# Fitting an antibody to a charged face of an HMA domain

A surface that mixes opposite charges, exposed backbone and nonpolar side chains is difficult to cover, because every polar group stripped of water needs a new partner. The site on this HMA domain-containing protein posed that problem. A helix displayed an arginine among several carboxylates, beside loops and a strand bearing prolines and aromatic rings.

Target sequence: MSIEFQVPDMTCGHCVKTITGAVNQAAPGATVTVDLPTHRVTVTGADDADKIEDAIRDAGYQPLPV

Starting antibody Fv: VH: QVQLVQSGAEVKKPGASVKVSCKGSGYDFEDSQIHWVRQAPGQRLEWIGEITIKALVARYNQKFKGRVTLTVDISASTAYMELSSLRSEDTAVYYCAREGKGIYAFDIWGQGTLVTVSS VL: DVVMTQSPLSLPVTPGEPASISCRSSQSLETLNGKYRLNWYLQKPGQSPQLLIYGASNRASGVPDRFSGSGSGTDFTLKISRVEAEDVGVYYCMQTLGIIYTFGQGTKVEIK

Nothing was measured in the laboratory; all structures and outcomes came from a predictive model. Residues were numbered sequentially along each chain, and each variant was made from, and compared with, the current lead.

## Heavy-chain V57->R + light-chain Y101->F

Heavy-chain V57->R + light-chain Y101->F gave a large predicted gain and became the current lead. The valine had rested against target G60. The longer arginine also reached target Y61, hydrogen-bonding to it and to the G60 backbone. The phenylalanine stayed against target Q62, giving up the tyrosine's hydrogen bond. Neither mutation could be credited separately.

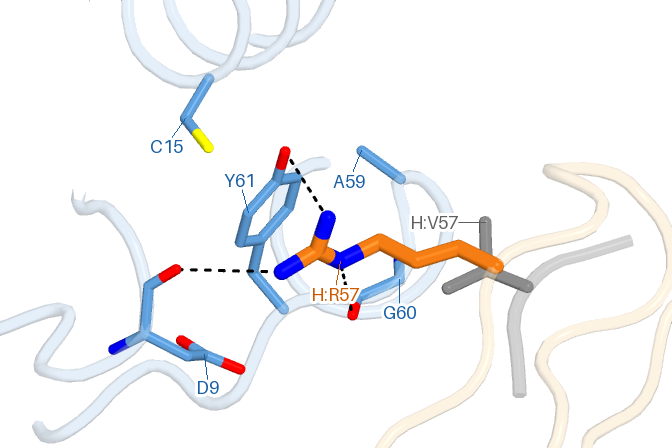
Heavy-chain V57->R, with the old side chain gray, the new one orange, and target residues including G60 and Y61 blue. Throughout, dashed lines are the polar contacts of just the one model drawn; the text counts only contacts that most of the models share.

## Heavy-chain R57->F + light-chain R37->N

Heavy-chain R57->F + light-chain R37->N caused a large predicted loss, and the antibody could not be placed reliably. Light-chain R37 had formed a salt bridge with target E53 and a hydrogen bond to the target P63 backbone. Removing either arginine could have been responsible.

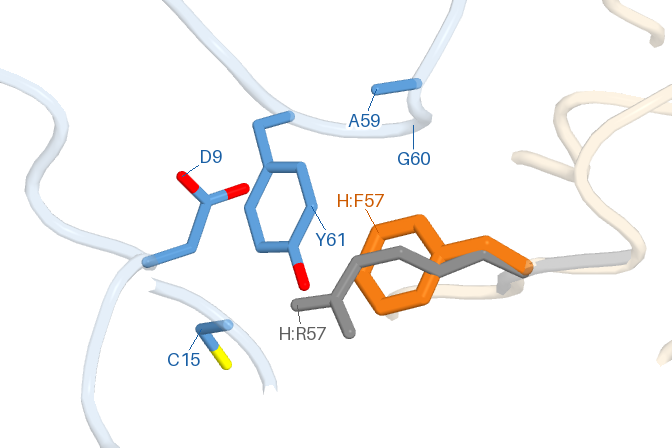
Heavy-chain R57->F superimposed on the earlier pose, near target G60 and Y61.

## Heavy-chain Y104->D

With heavy-chain Y104->D, the antibody was far less likely to bind, by the model. The tyrosine had lain against target E53 and R57, hydrogen-bonding to E53. No dependable complex emerged with aspartate, which probably left a gap and brought negative charge near E53.

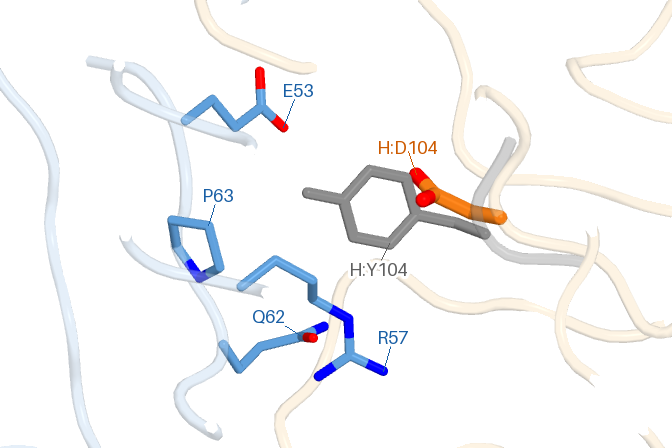
Heavy-chain Y104->D superimposed on the earlier pose, near target E53 and R57.

## Light-chain L97->Q + I99->V

The modelled interface deteriorated with light-chain L97->Q + I99->V. Position 97 exchanged contact with target L64 for P65, while position 99 left target P8 and made a backbone hydrogen bond to Q62. Reduced nonpolar contact was a plausible cause.

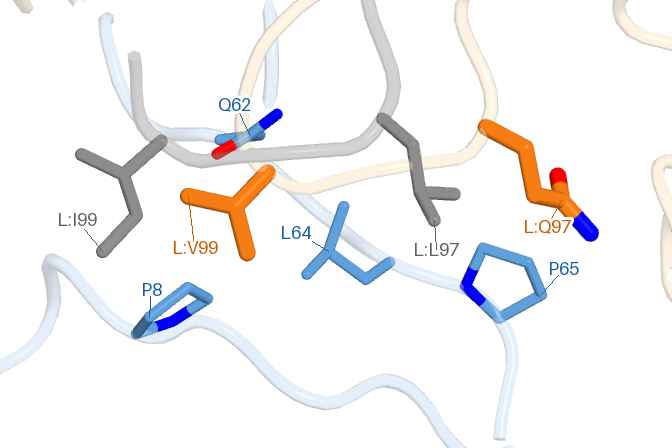
Light-chain L97->Q + I99->V with target P8, Q62, L64 and P65.

## Light-chain R37->F

Light-chain R37->F was predicted to be very harmful. The links to target E53 and P63 disappeared, and the antibody sat differently, with phenylalanine against target K17. This suggested that the arginine had helped to fix its orientation.

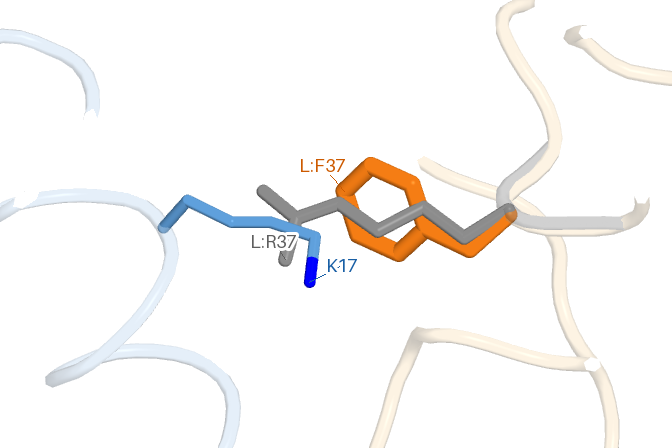
Light-chain R37->F beside target K17, with the old binder overlaid on the new pose.

## Light-chain R37->Y

Light-chain R37->Y produced a large predicted loss, leaving the binding geometry uncertain. Tyrosine can donate a hydrogen bond but has no positive charge, so the salt bridge to target E53 was probably what it failed to replace.

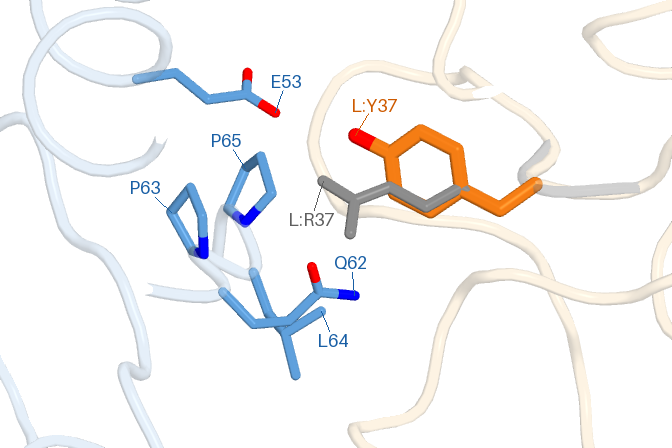
Light-chain R37->Y superimposed on the earlier pose, near target E53 and P63.

## Heavy-chain E99->I + Y104->S

Heavy-chain E99->I + Y104->S made the modelled interface deteriorate sharply. Isoleucine lost the glutamate's salt bridge to target R57, and serine only grazed that arginine. The antibody shifted, breaking the heavy-chain E50 salt bridge to the same residue. Together, the mutations appeared to dismantle its acidic and aromatic surroundings.

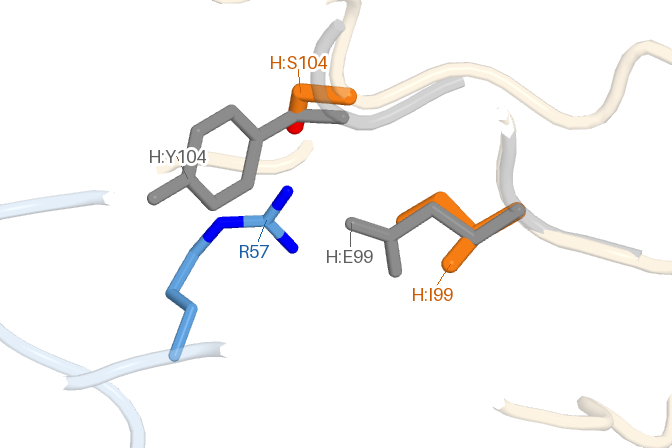
Heavy-chain E99->I + Y104->S around target R57, with the old binder overlaid on the new pose.

## Light-chain L32->V

Light-chain L32->V was predicted to be helpful and joined the current lead. Leucine had touched target P65 and V66, whereas valine lay against F5 and P65. The shorter side chain may have let the antibody settle better: heavy-chain R59 gained contact with target Y61 and Q62, although heavy-chain R57 lost its hydrogen bond to Y61.

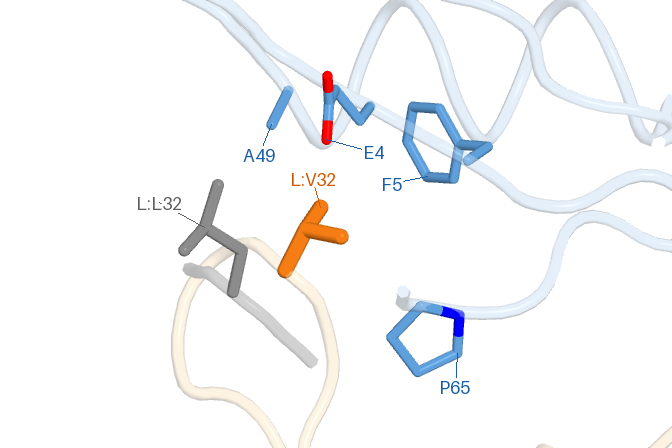
Light-chain L32->V near target F5 and P65, with the old binder overlaid on the new pose.

## Light-chain I99->N

Light-chain I99->N left the antibody less likely to bind, by the model. Isoleucine had touched target P8 and Q62, but asparagine retained only P8. A polar amide was presumably a poorer fit for this space.

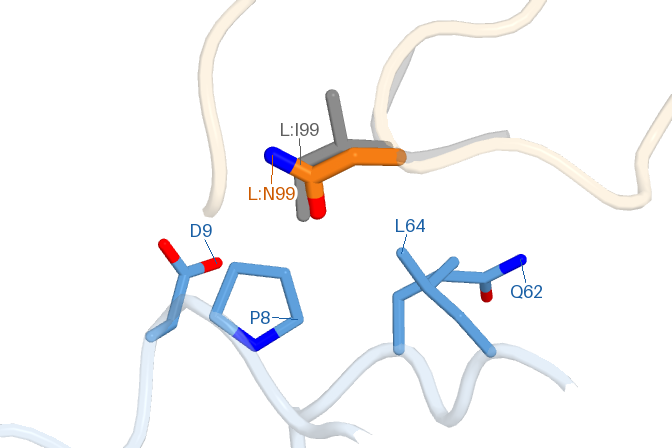
Light-chain I99->N with target P8 and Q62.

## Light-chain I99->R

For light-chain I99->R, the predicted loss was large. A backbone hydrogen bond to target Q62 replaced the packing against P8 and Q62. As with asparagine, the result pointed to the value of isoleucine's nonpolar bulk.

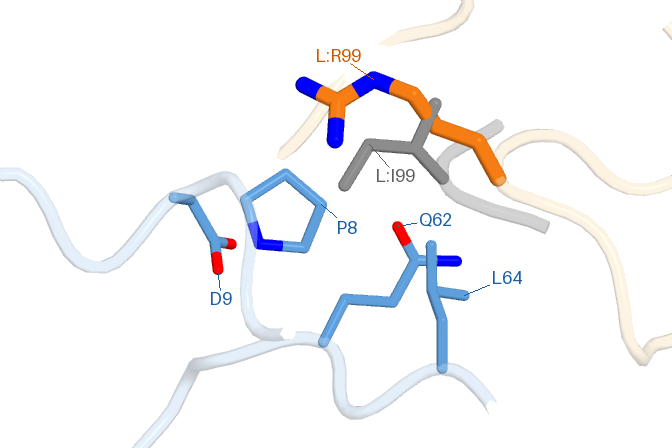
Light-chain I99->R with target P8, D9 and Q62.

## Heavy-chain R59->Y

Heavy-chain R59->Y was predicted to be strongly harmful. Tyrosine removed a positive charge near target R57 and kept contact with target Q62, but lost Y61. Hydrogen bonds elsewhere, including that from the light-chain T96 backbone to target Q62, also vanished. These losses apparently outweighed any relief of repulsion.

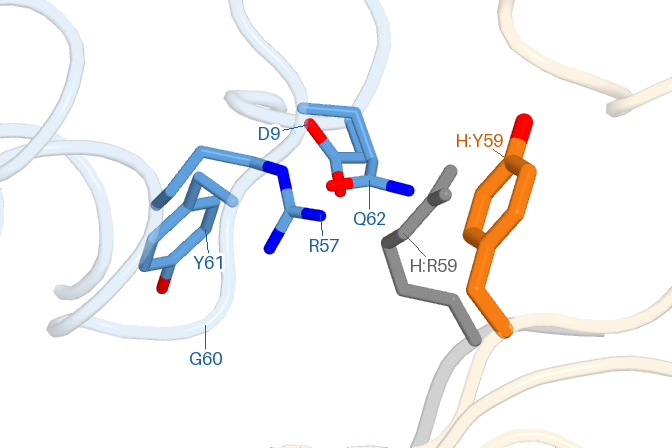
Heavy-chain R59->Y with target R57, Y61 and Q62.

## Heavy-chain G102->D

Heavy-chain G102->D was predicted to be harmless, but offered no gain and was not kept. Glycine had made no persistent contact. Aspartate touched target D54 while placing its charge near both D54 and D58, so packing and repulsion may have cancelled.

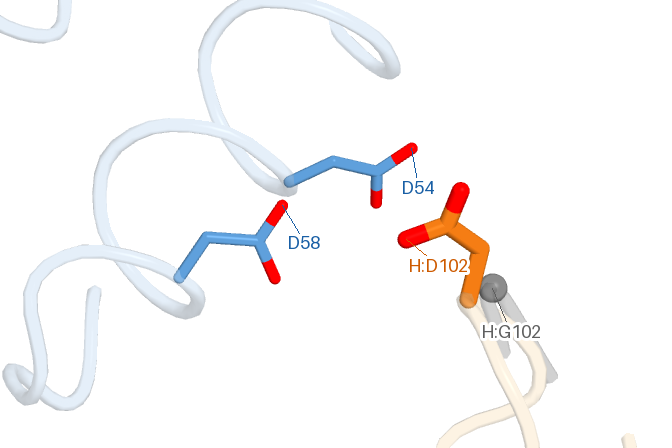
Heavy-chain G102->D with target D54 and D58.

## Heavy-chain R57->H + light-chain V32->M

Heavy-chain R57->H + light-chain V32->M brought a predicted loss. Histidine preserved the contacts with target G60 and Y61, but not the hydrogen bond that arginine by then made to the D9 backbone. Methionine kept target F5 and traded P65 for I3 and A49. Either change could have carried the cost.

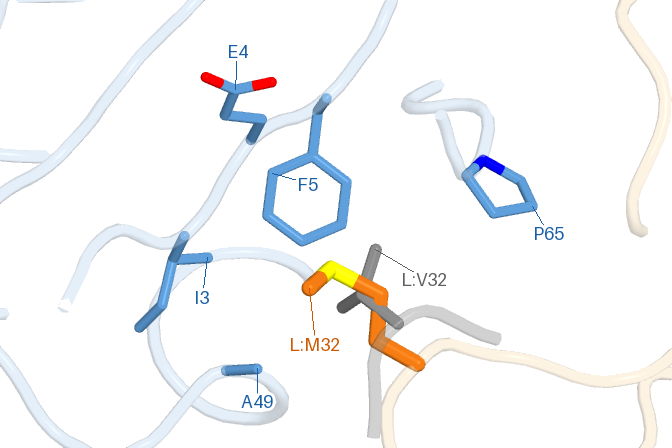
Light-chain V32->M with target I3, F5, A49 and P65.

## Light-chain N33->I + F101->N

With light-chain N33->I + F101->N, the modelled interface deteriorated greatly. Position 33 had touched target A49 and hydrogen-bonded to D50, while the ring at 101 had leaned on target Q62. Neither replacement held a lasting contact, which probably explained the result.

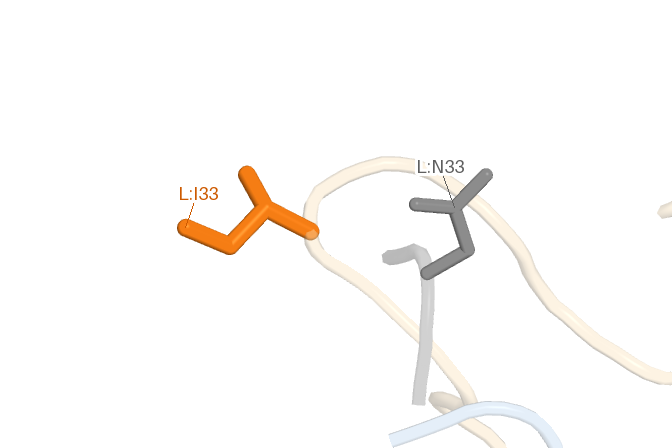
Light-chain N33->I, with the old binder overlaid on the new pose and no target residue close enough to draw.

## Light-chain T31->K

Light-chain T31->K made the antibody much less likely to bind, by the model. Threonine had only brushed target E53 and P65; lysine formed a salt bridge with the former and rested on the latter. However, light-chain V32 lost target F5 and light-chain N33 lost target A49, suggesting that the new ion pair disturbed the loop's fit.

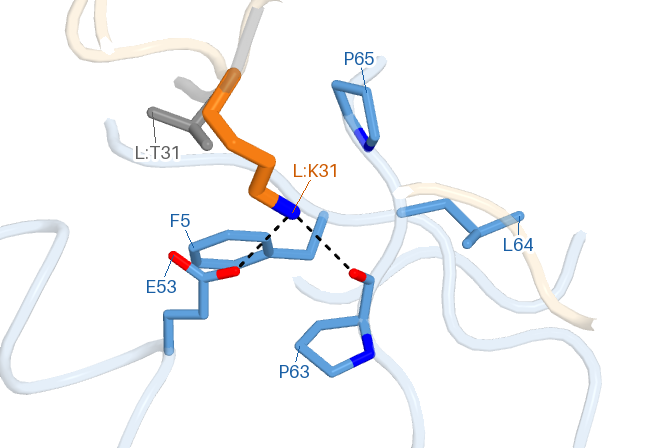
Light-chain T31->K with target F5, E53 and P65.

## Heavy-chain R57->S + light-chain R37->N

Heavy-chain R57->S + light-chain R37->N led to a large predicted loss, with no trustworthy arrangement of the complex. Serine was probably too short to span the backbone of target D9 and G60, and asparagine could not balance the charge of target E53. Their effects were not separated.

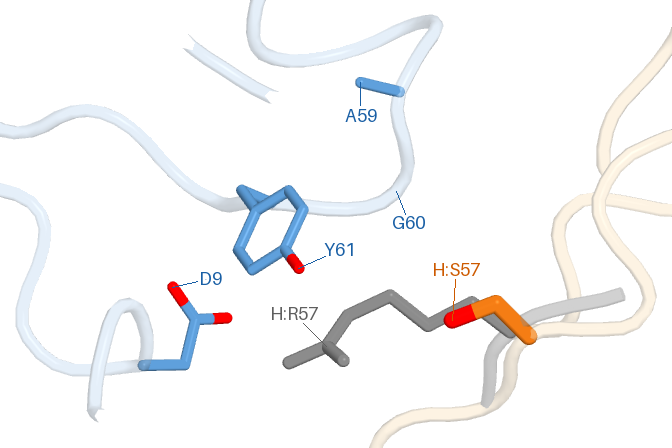
Heavy-chain R57->S superimposed on the earlier pose, near target D9, G60 and Y61.

## Heavy-chain Y104->E

Heavy-chain Y104->E was predicted to be very harmful. Glutamate gained a salt bridge with target R57 but lost the tyrosine's packing against E53 and hydrogen bonding to D54. As with aspartate, the target's neighbouring carboxylates probably made this a poor place for an acid.

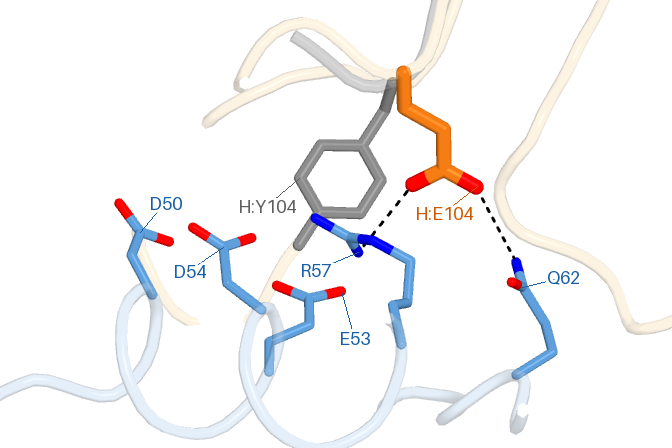
Heavy-chain Y104->E with target E53, D54 and R57.

## Light-chain N33->S

With light-chain N33->S, the modelled interface improved, and the variant became the current lead. Serine kept the hydrogen bond to target D50 without the asparagine's packing against A49 and D50. Heavy-chain K101 also lost its salt bridge to target D58, so the contacts alone did not explain the gain.

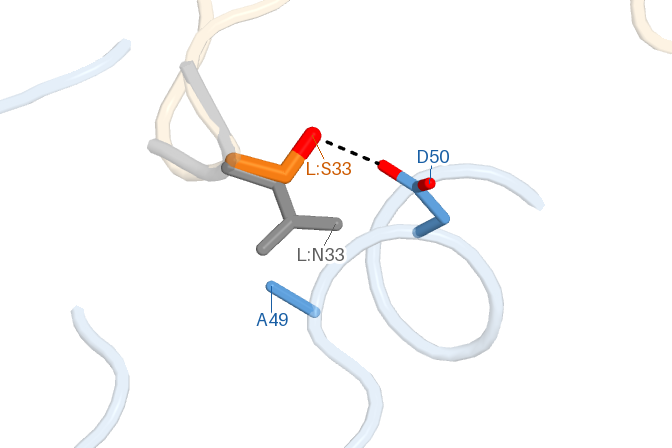
Light-chain N33->S with target A49 and D50.

## Heavy-chain V57->R + light-chain L32->V + N33->S + Y101->F

The best design combined these mutations and was far more likely to bind than the starting antibody, by the model.

Final sequence: VH: QVQLVQSGAEVKKPGASVKVSCKGSGYDFEDSQIHWVRQAPGQRLEWIGEITIKALRARYNQKFKGRVTLTVDISASTAYMELSSLRSEDTAVYYCAREGKGIYAFDIWGQGTLVTVSS VL: DVVMTQSPLSLPVTPGEPASISCRSSQSLETVSGKYRLNWYLQKPGQSPQLLIYGASNRASGVPDRFSGSGSGTDFTLKISRVEAEDVGVYYCMQTLGIIFTFGQGTKVEIK

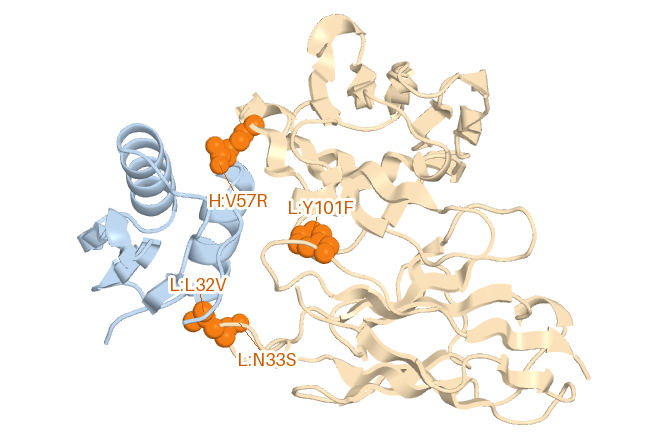
The final complex, with the target pale blue, the binder pale orange and the side chains that differ from the start as orange spheres.

Along the target's helix, the predictions favored matched charges: light-chain R37 opposite target E53, and heavy-chain E50 and E99 around target R57, although neither glutamate was tested alone. They also favored tyrosine at heavy-chain 104, against target R57 and D54, and a small hydrogen-bond donor at light-chain 33 for target D50.

Over the loops and strand, they favored arginines at heavy-chain 57 and 59, reaching target D9 and the G60 to Q62 segment. Branched nonpolar side chains suited the light chain, with V32 against target F5 and P65, and I99 against target P8. Target Q62 was held by light-chain F101 and the backbone of light-chain 96 to 98.

The predictions disfavored aromatic rings at light-chain 37, acids at heavy-chain 104, tyrosine at heavy-chain 59, polar or charged residues at light-chain 99, and lysine at light-chain 31. On this target, a new salt bridge gave no predicted benefit when it came at the expense of existing packing and hydrogen bonds.